A lone tryptophan lies among tyrosines on the strands of our target, a bacterial hydroxylase. Together with the surrounding loops, those strands form the site for a 119-residue nanobody. Every structure and binding outcome here is a computed prediction, and nothing comes from an assay.

Target: MKKSIQVNYLEIITPNVDQVCTSYSETLQVSFSEAIAELGGARTAALNSGDTLGIRTPMHDAEEPTTRPYYLVDDIKITVSEAENSGAQVLVPPMKTSHRSQCAIVSFDSIQNGFWQV

Starting nanobody: QWQLVESGGGLVQAGGSLRLSCTASGFIFTDYSMGWYRQTAGNEREWVAFIYTDGNTAYADSVKGRFTISRDNAKNTVYLQMNSLKPEDTAVYYCAAVRMLILAYIRYWGQGTPVTVSS

Structure prediction before any mutation:
Amino acid sequence: MKKSIQVNYLEIITPNVDQVCTSYSETLQVSFSEAIAELGGARTAALNSGDTLGIRTPMHDAEEPTTRPYYLVDDIKITVSEAENSGAQVLVPPMKTSHRSQCAIVSFDSIQNGFWQV
Amino acid sequence: QWQLVESGGGLVQAGGSLRLSCTASGFIFTDYSMGWYRQTAGNEREWVAFIYTDGNTAYADSVKGRFTISRDNAKNTVYLQMNSLKPEDTAVYYCAAVRMLILAYIRYWGQGTPVTVSS
Repeated sequence: MKKSIQVNYLEIITPNVDQVCTSYSETLQVSFSEAIAELGGARTAALNSGDTLGIRTPMHDAEEPTTRPYYLVDDIKITVSEAENSGAQVLVPPMKTSHRSQCAIVSFDSIQNGFWQV
Repeated sequence: QWQLVESGGGLVQAGGSLRLSCTASGFIFTDYSMGWYRQTAGNEREWVAFIYTDGNTAYADSVKGRFTISRDNAKNTVYLQMNSLKPEDTAVYYCAAVRMLILAYIRYWGQGTPVTVSS
């Protein structure tokens, strides 16, 4: 049976990490971890759905604040190929991460999306 | 403090060749995958070629068989050999350094080097 596609991780990039974490804690009744180096310094909170919200600062001056959803997929190479056929721009082709997973970043009309394969 | 400096762009006739270079400083070059991207006016930057830290390569379909990416870790330099150039290859070409973390990535951009392919 084919798995449902789900947003597994929502990455929020902001220069104001602690302020934004406080806003989410008060709004959604969640608690944020300390910074996690493997996630680019993101502080994370678990949502009721089981998905994760991660909030980190830009890693350099040229990285603009944004929100980037990551979708858990079964076959990242096929997913990226299908996105490209639909007109998406590939920003980062499938790459191995430090933990045997793979990630890719694509843009649909300037909206960045991540795909993640475990 | 980090820097990526592209060179090698210019005007070339269709069917011709160019070799782009990009020299990196200010970060540990061998920790980063390197890529070439290109951009035309009014459009997003388009991925062209990528070389991973282990030396494996990947190419956009539009350039497979014509472009070759390579790296020289001793010189902190990545190259793009562009053969059989077409007018649609006309763009500003950007070098990028990319390191993928778990569900995050770091990407540095160069300043770009223009390439014009005349018919």

Numbering runs sequentially along each chain, not by an antibody scheme. The nanobody's framework and CDR2 lie along target residues Q89 to M95, while CDR3 spans from target W116 to H60. Each trial edits the template, meaning the best nanobody so far, and is judged against it.

Q: Is L103I/Y108Q likely to make the binder stickier?

A: No, likely less sticky. I103 keeps target Y70 and W116 but trades Y9 for L39, and Q108 gives up the tyrosine's contact with target H60. Either edit could be responsible.

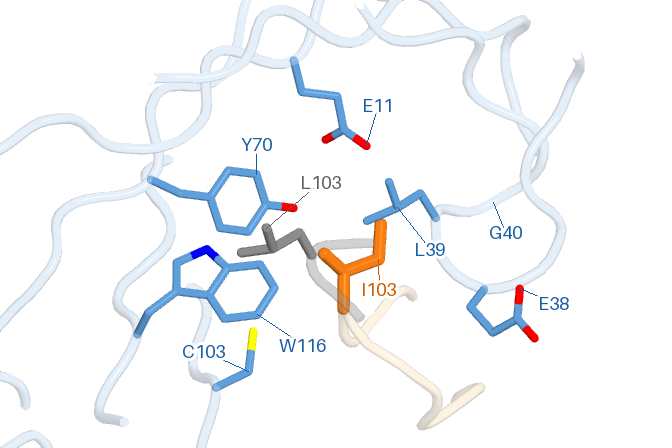
L103I near target L39, Y70 and W116, with the old side chain gray, the new one orange and target residues blue. These views use one predicted model apiece and draw its polar contacts as dashes; only those that persist from model to model count as bonds in the text.

Q: Pick the word for F50Y/M100V binding: stronger or weaker?

A: Much weaker, as predicted. In the template, F50 rests against target P93 and M95, and M100 against target V92, M95 and C103. An added hydroxyl or a shorter side chain might spoil this greasy fit, but the variant cannot be placed reliably.

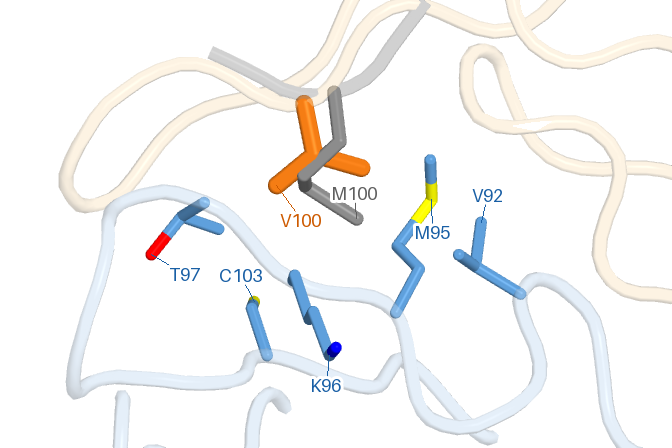
M100V beside target V92, M95 and C103.

Q: Does L101N/I102S make this a better binder?

A: No, it is predicted to be about the same, so the template stays. S102 loses the isoleucine's packing and its backbone hydrogen bond with target E38. N101 settles against that same glutamate, which may help compensate.

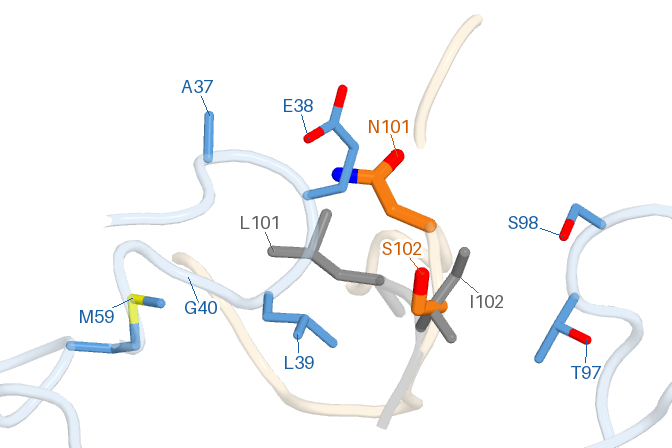
L101N/I102S near target E38, L39 and T97.

Q: Briefly: S33K/I106T and binding?

A: Predicted to impair it badly. The template's S33 only grazes target M95, while I106 leans on target M59. With no dependable model of the variant, the contacts leave the cause open.

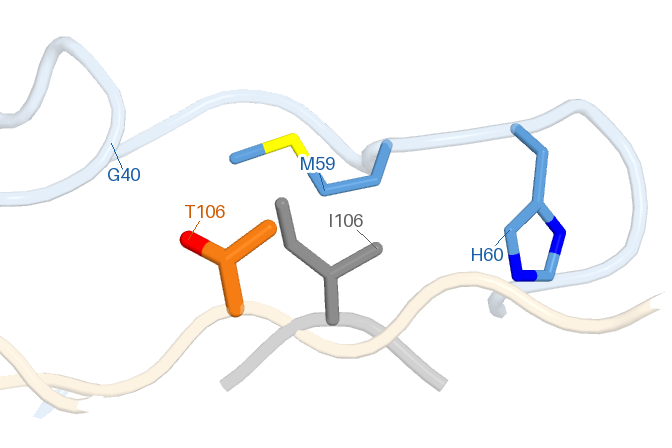
I106T beside target M59 and H60.

Q: How does L103W/Y108Q change affinity?

A: It is expected to lower it. The bulkier W103 gains target L39 but loses W116, and Q108 again lets go of target H60. Y108Q also appears in the first trial, so neither result isolates position 103.

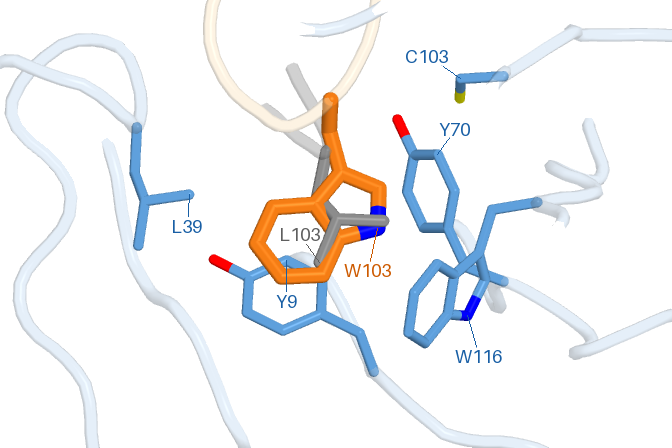
L103W among target Y9, L39, Y70 and W116.

Q: Is Y108R likely to make the binder stickier?

A: No, the prediction is less sticky. The edit removes a ring that lies against target H60. Flexible, charged arginine may be a poorer partner for the histidine, though its placement is uncertain.

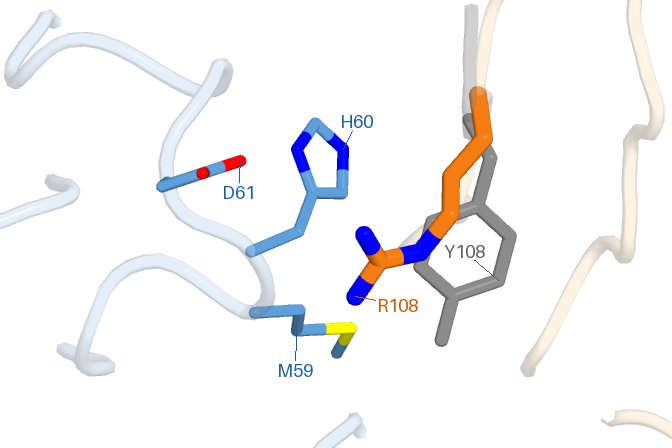
Y108R near target M59, H60 and D61.

Q: Stronger or weaker binding with L103D/R107T?

A: Weaker, by prediction, and without a trustworthy structure. The template's L103 nestles among target Y9, Y70 and W116, where burying aspartate's charge would plausibly be costly. R107, whose backbone hydrogen-bonds to target H60, changes too and may share the blame.

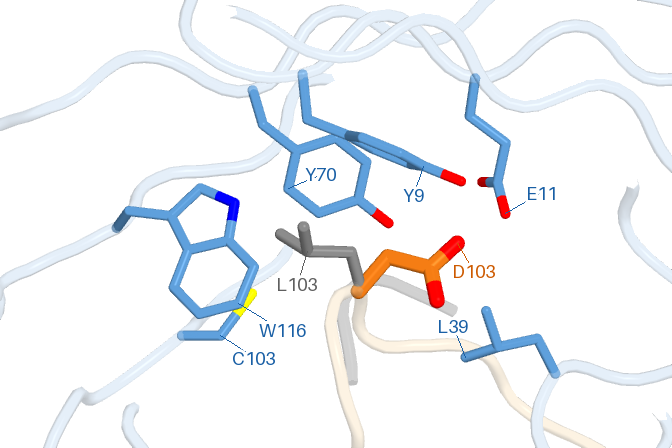
L103D among target Y9, Y70 and W116.

Q: Does F50G/A104L make this a better binder?

A: No, it is predicted to be a far worse one. Glycine removes the ring covering target P93 and M95, while leucine adds bulk where alanine just brushes target E11, R56 and their neighbours. Lost packing and crowding are both plausible, but no clear binding arrangement emerges.

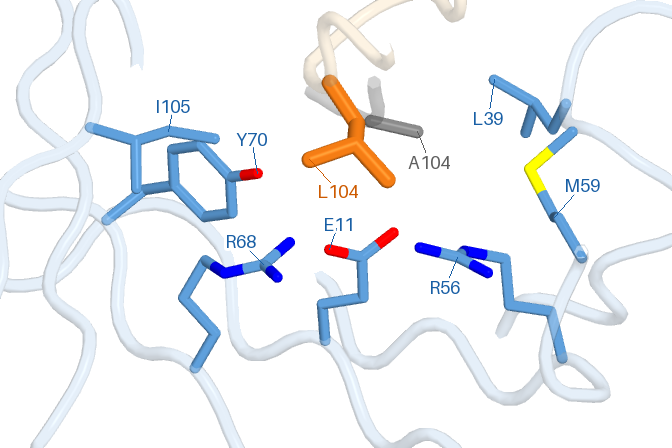
A104L near target E11, L39, R56 and M59.

Q: Briefly: S33I/Y105D and binding?

A: Expected to impair it. The template's Y105 touches target R68, V92 and I105 and hydrogen-bonds to Q112, a reach aspartate probably cannot match. The variant's geometry is unresolved, and S33I, near target M95, may also contribute.

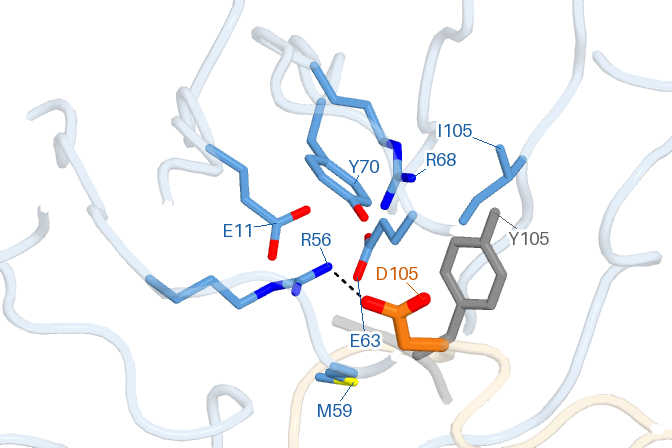
Y105D near target R56, R68 and I105.

Q: How does A104R/R107Q change affinity?

A: It sharply lowers predicted affinity. Arginine may not fit alanine's niche, and it would bring positive charge near target R56. Lacking a reliable structure, we cannot separate that from R107Q beside target H60.

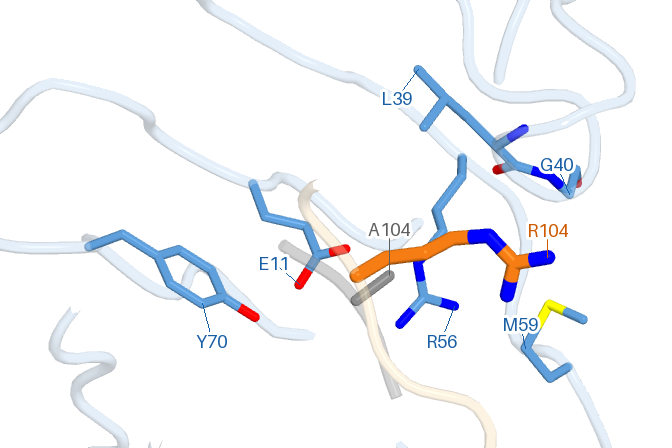
A104R near target E11, R56 and Y70.

Q: Is R107I/Y108E likely to make the binder stickier?

A: Yes, it is predicted to be stickier, and both edits enter the template. Position 107 exchanges a backbone hydrogen bond to target H60 for hydrophobic contact with target M59, while E108 only skims H60. Isoleucine against methionine is an appealing explanation, though neither edit is tested alone.

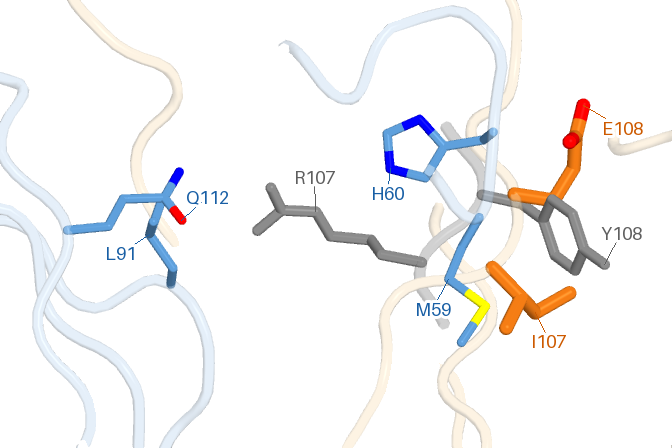
R107I/Y108E beside target M59 and H60.

Q: Pick the word for L103M/I107S binding: stronger or weaker?

A: Weaker, as computed. M103 adds target C103 and W116 to the two tyrosines that leucine touches in this template, but S107 largely releases target M59. That loss may outweigh the gain.

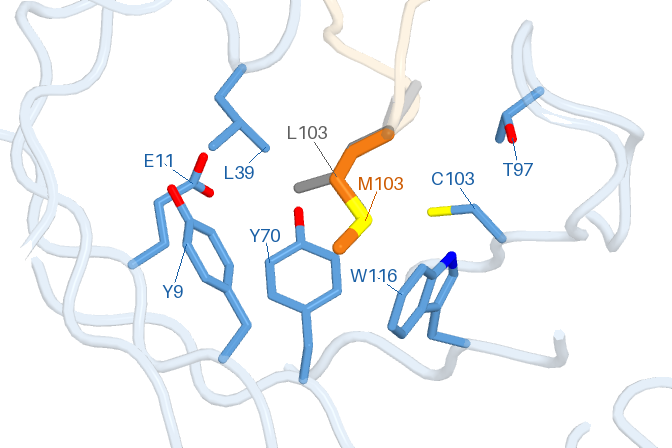
L103M among target Y9, Y70, C103 and W116.

Q: Does I106T alone make this a better binder?

A: Yes, the prediction says so, and it joins the template. Here I106 makes only glancing contacts, whereas T106 sits against target M59 and E63. A small polar side chain seems to suit this partly charged loop. The earlier S33K/I106T setback may therefore reflect the lysine, although the template differs.

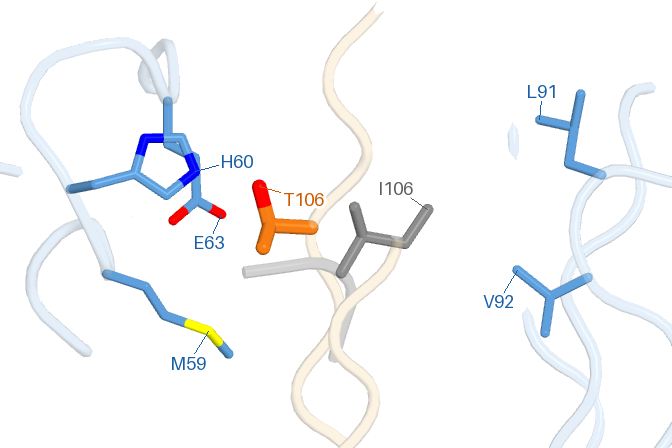
I106T near target M59, H60 and E63.

Q: Briefly: Y32F/E108Y and binding?

A: Predicted to improve it, and both edits carry forward. E108, which by now hydrogen-bonds to target H60, gives way to a ring lying across target H60 and A62. Nearby, the binder's T106 gains a hydrogen bond to target E63. F32 makes no lasting contact, but an indirect contribution remains possible.

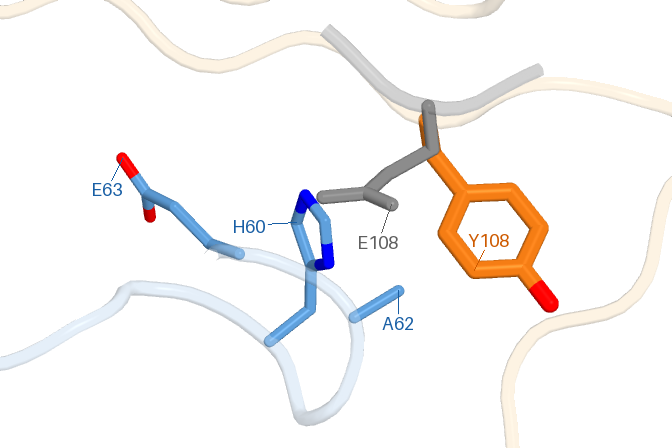
E108Y beside target H60, A62 and E63.

Q: How does A104L/Y108T change affinity?

A: Modelled affinity drops steeply. L104 reaches beyond target L39 to G40, R56 and M59, but its neighbours I102 and Y105 lose backbone hydrogen bonds to target E38 and E11, respectively. This suggests that bulk displaces the loop. T108 also retains little contact with target H60 and A62.

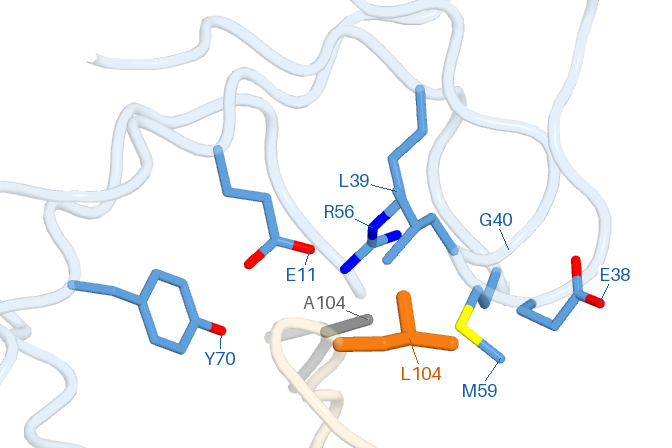
A104L among target L39, G40, R56 and M59.

Q: Is M100Y/T106K likely to make the binder stickier?

A: No, it is predicted to be far less sticky. The template's M100 fits among target Y70, M95, C103 and I105, and its T106 hydrogen-bonds to target H60 and E63. Either larger replacement could disrupt that fit, but the variant has no convincing placement.

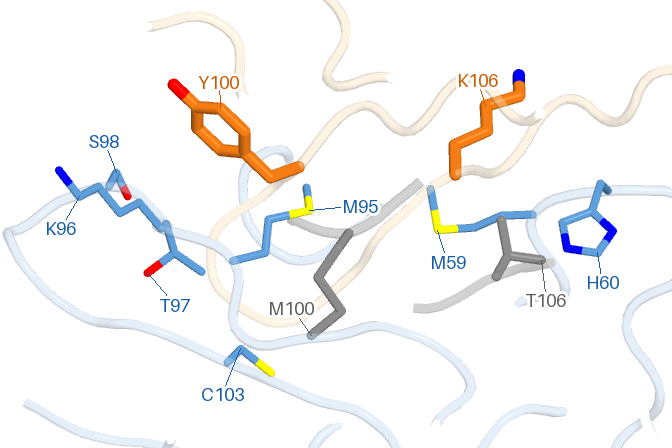
M100Y/T106K near target M59, H60, M95 and C103.

Q: Stronger or weaker binding with Y52F/L103S?

A: Much weaker, in the prediction. F52 still touches target M95 but lacks the hydroxyl for bonding to the target's P94 backbone, and S103 falls short of target W116. The binder's Y37 and E44 lose contacts too, suggesting a wider shift.

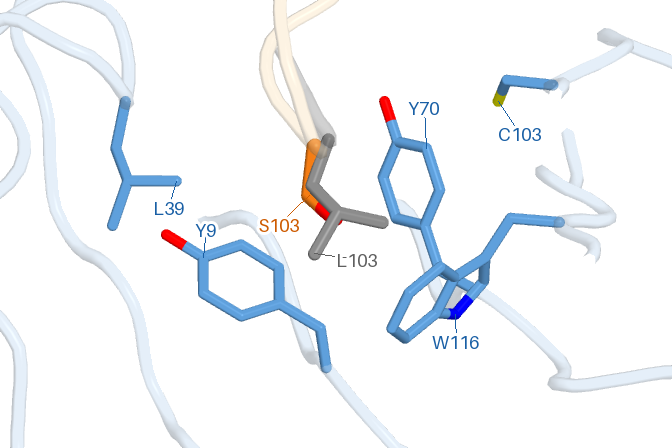
L103S among target Y9, Y70 and W116.

The best design in the series carries Y32F/I106T/R107I, with position 108 back at its original tyrosine. Its predicted binding is far better than the start's, and its interface is modelled with confidence.

Final nanobody: QWQLVESGGGLVQAGGSLRLSCTASGFIFTDFSMGWYRQTAGNEREWVAFIYTDGNTAYADSVKGRFTISRDNAKNTVYLQMNSLKPEDTAVYYCAAVRMLILAYTIYWGQGTPVTVSS

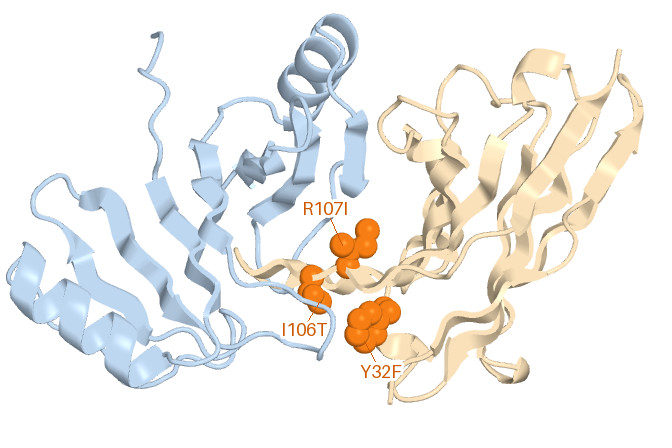
The final complex, with the target pale blue, the binder pale orange and side chains that differ from the start as orange spheres.

So what does this target want? The predictions favor a CDR3 with hydrophobic side chains of well-matched size: flexible M100 by target M95 and C103, L103 among the target's aromatic rings, and a small A104. The binder's Y105 adds a ring against target R68, V92 and I105, along with backbone hydrogen bonds. At the target's M59 to E63 loop, they favor small, polar T106, hydrophobic I107 and aromatic Y108.

Outside CDR3, the favored design keeps aromatic Y37, W47, F50 and Y52 along target V90 to M95, and its E44 hydrogen-bonds to target S107 and S110. Of these binder positions, only 50 and 52 are ever edited.

Positions 101 and 102 appear to tolerate small polar residues. Most warnings come from paired edits and so remain tentative, but the predictions disfavor bulk at 104, polar residues at 103, aspartate at 105, arginine at 108, and the replacements tried for S33, F50, Y52 and M100.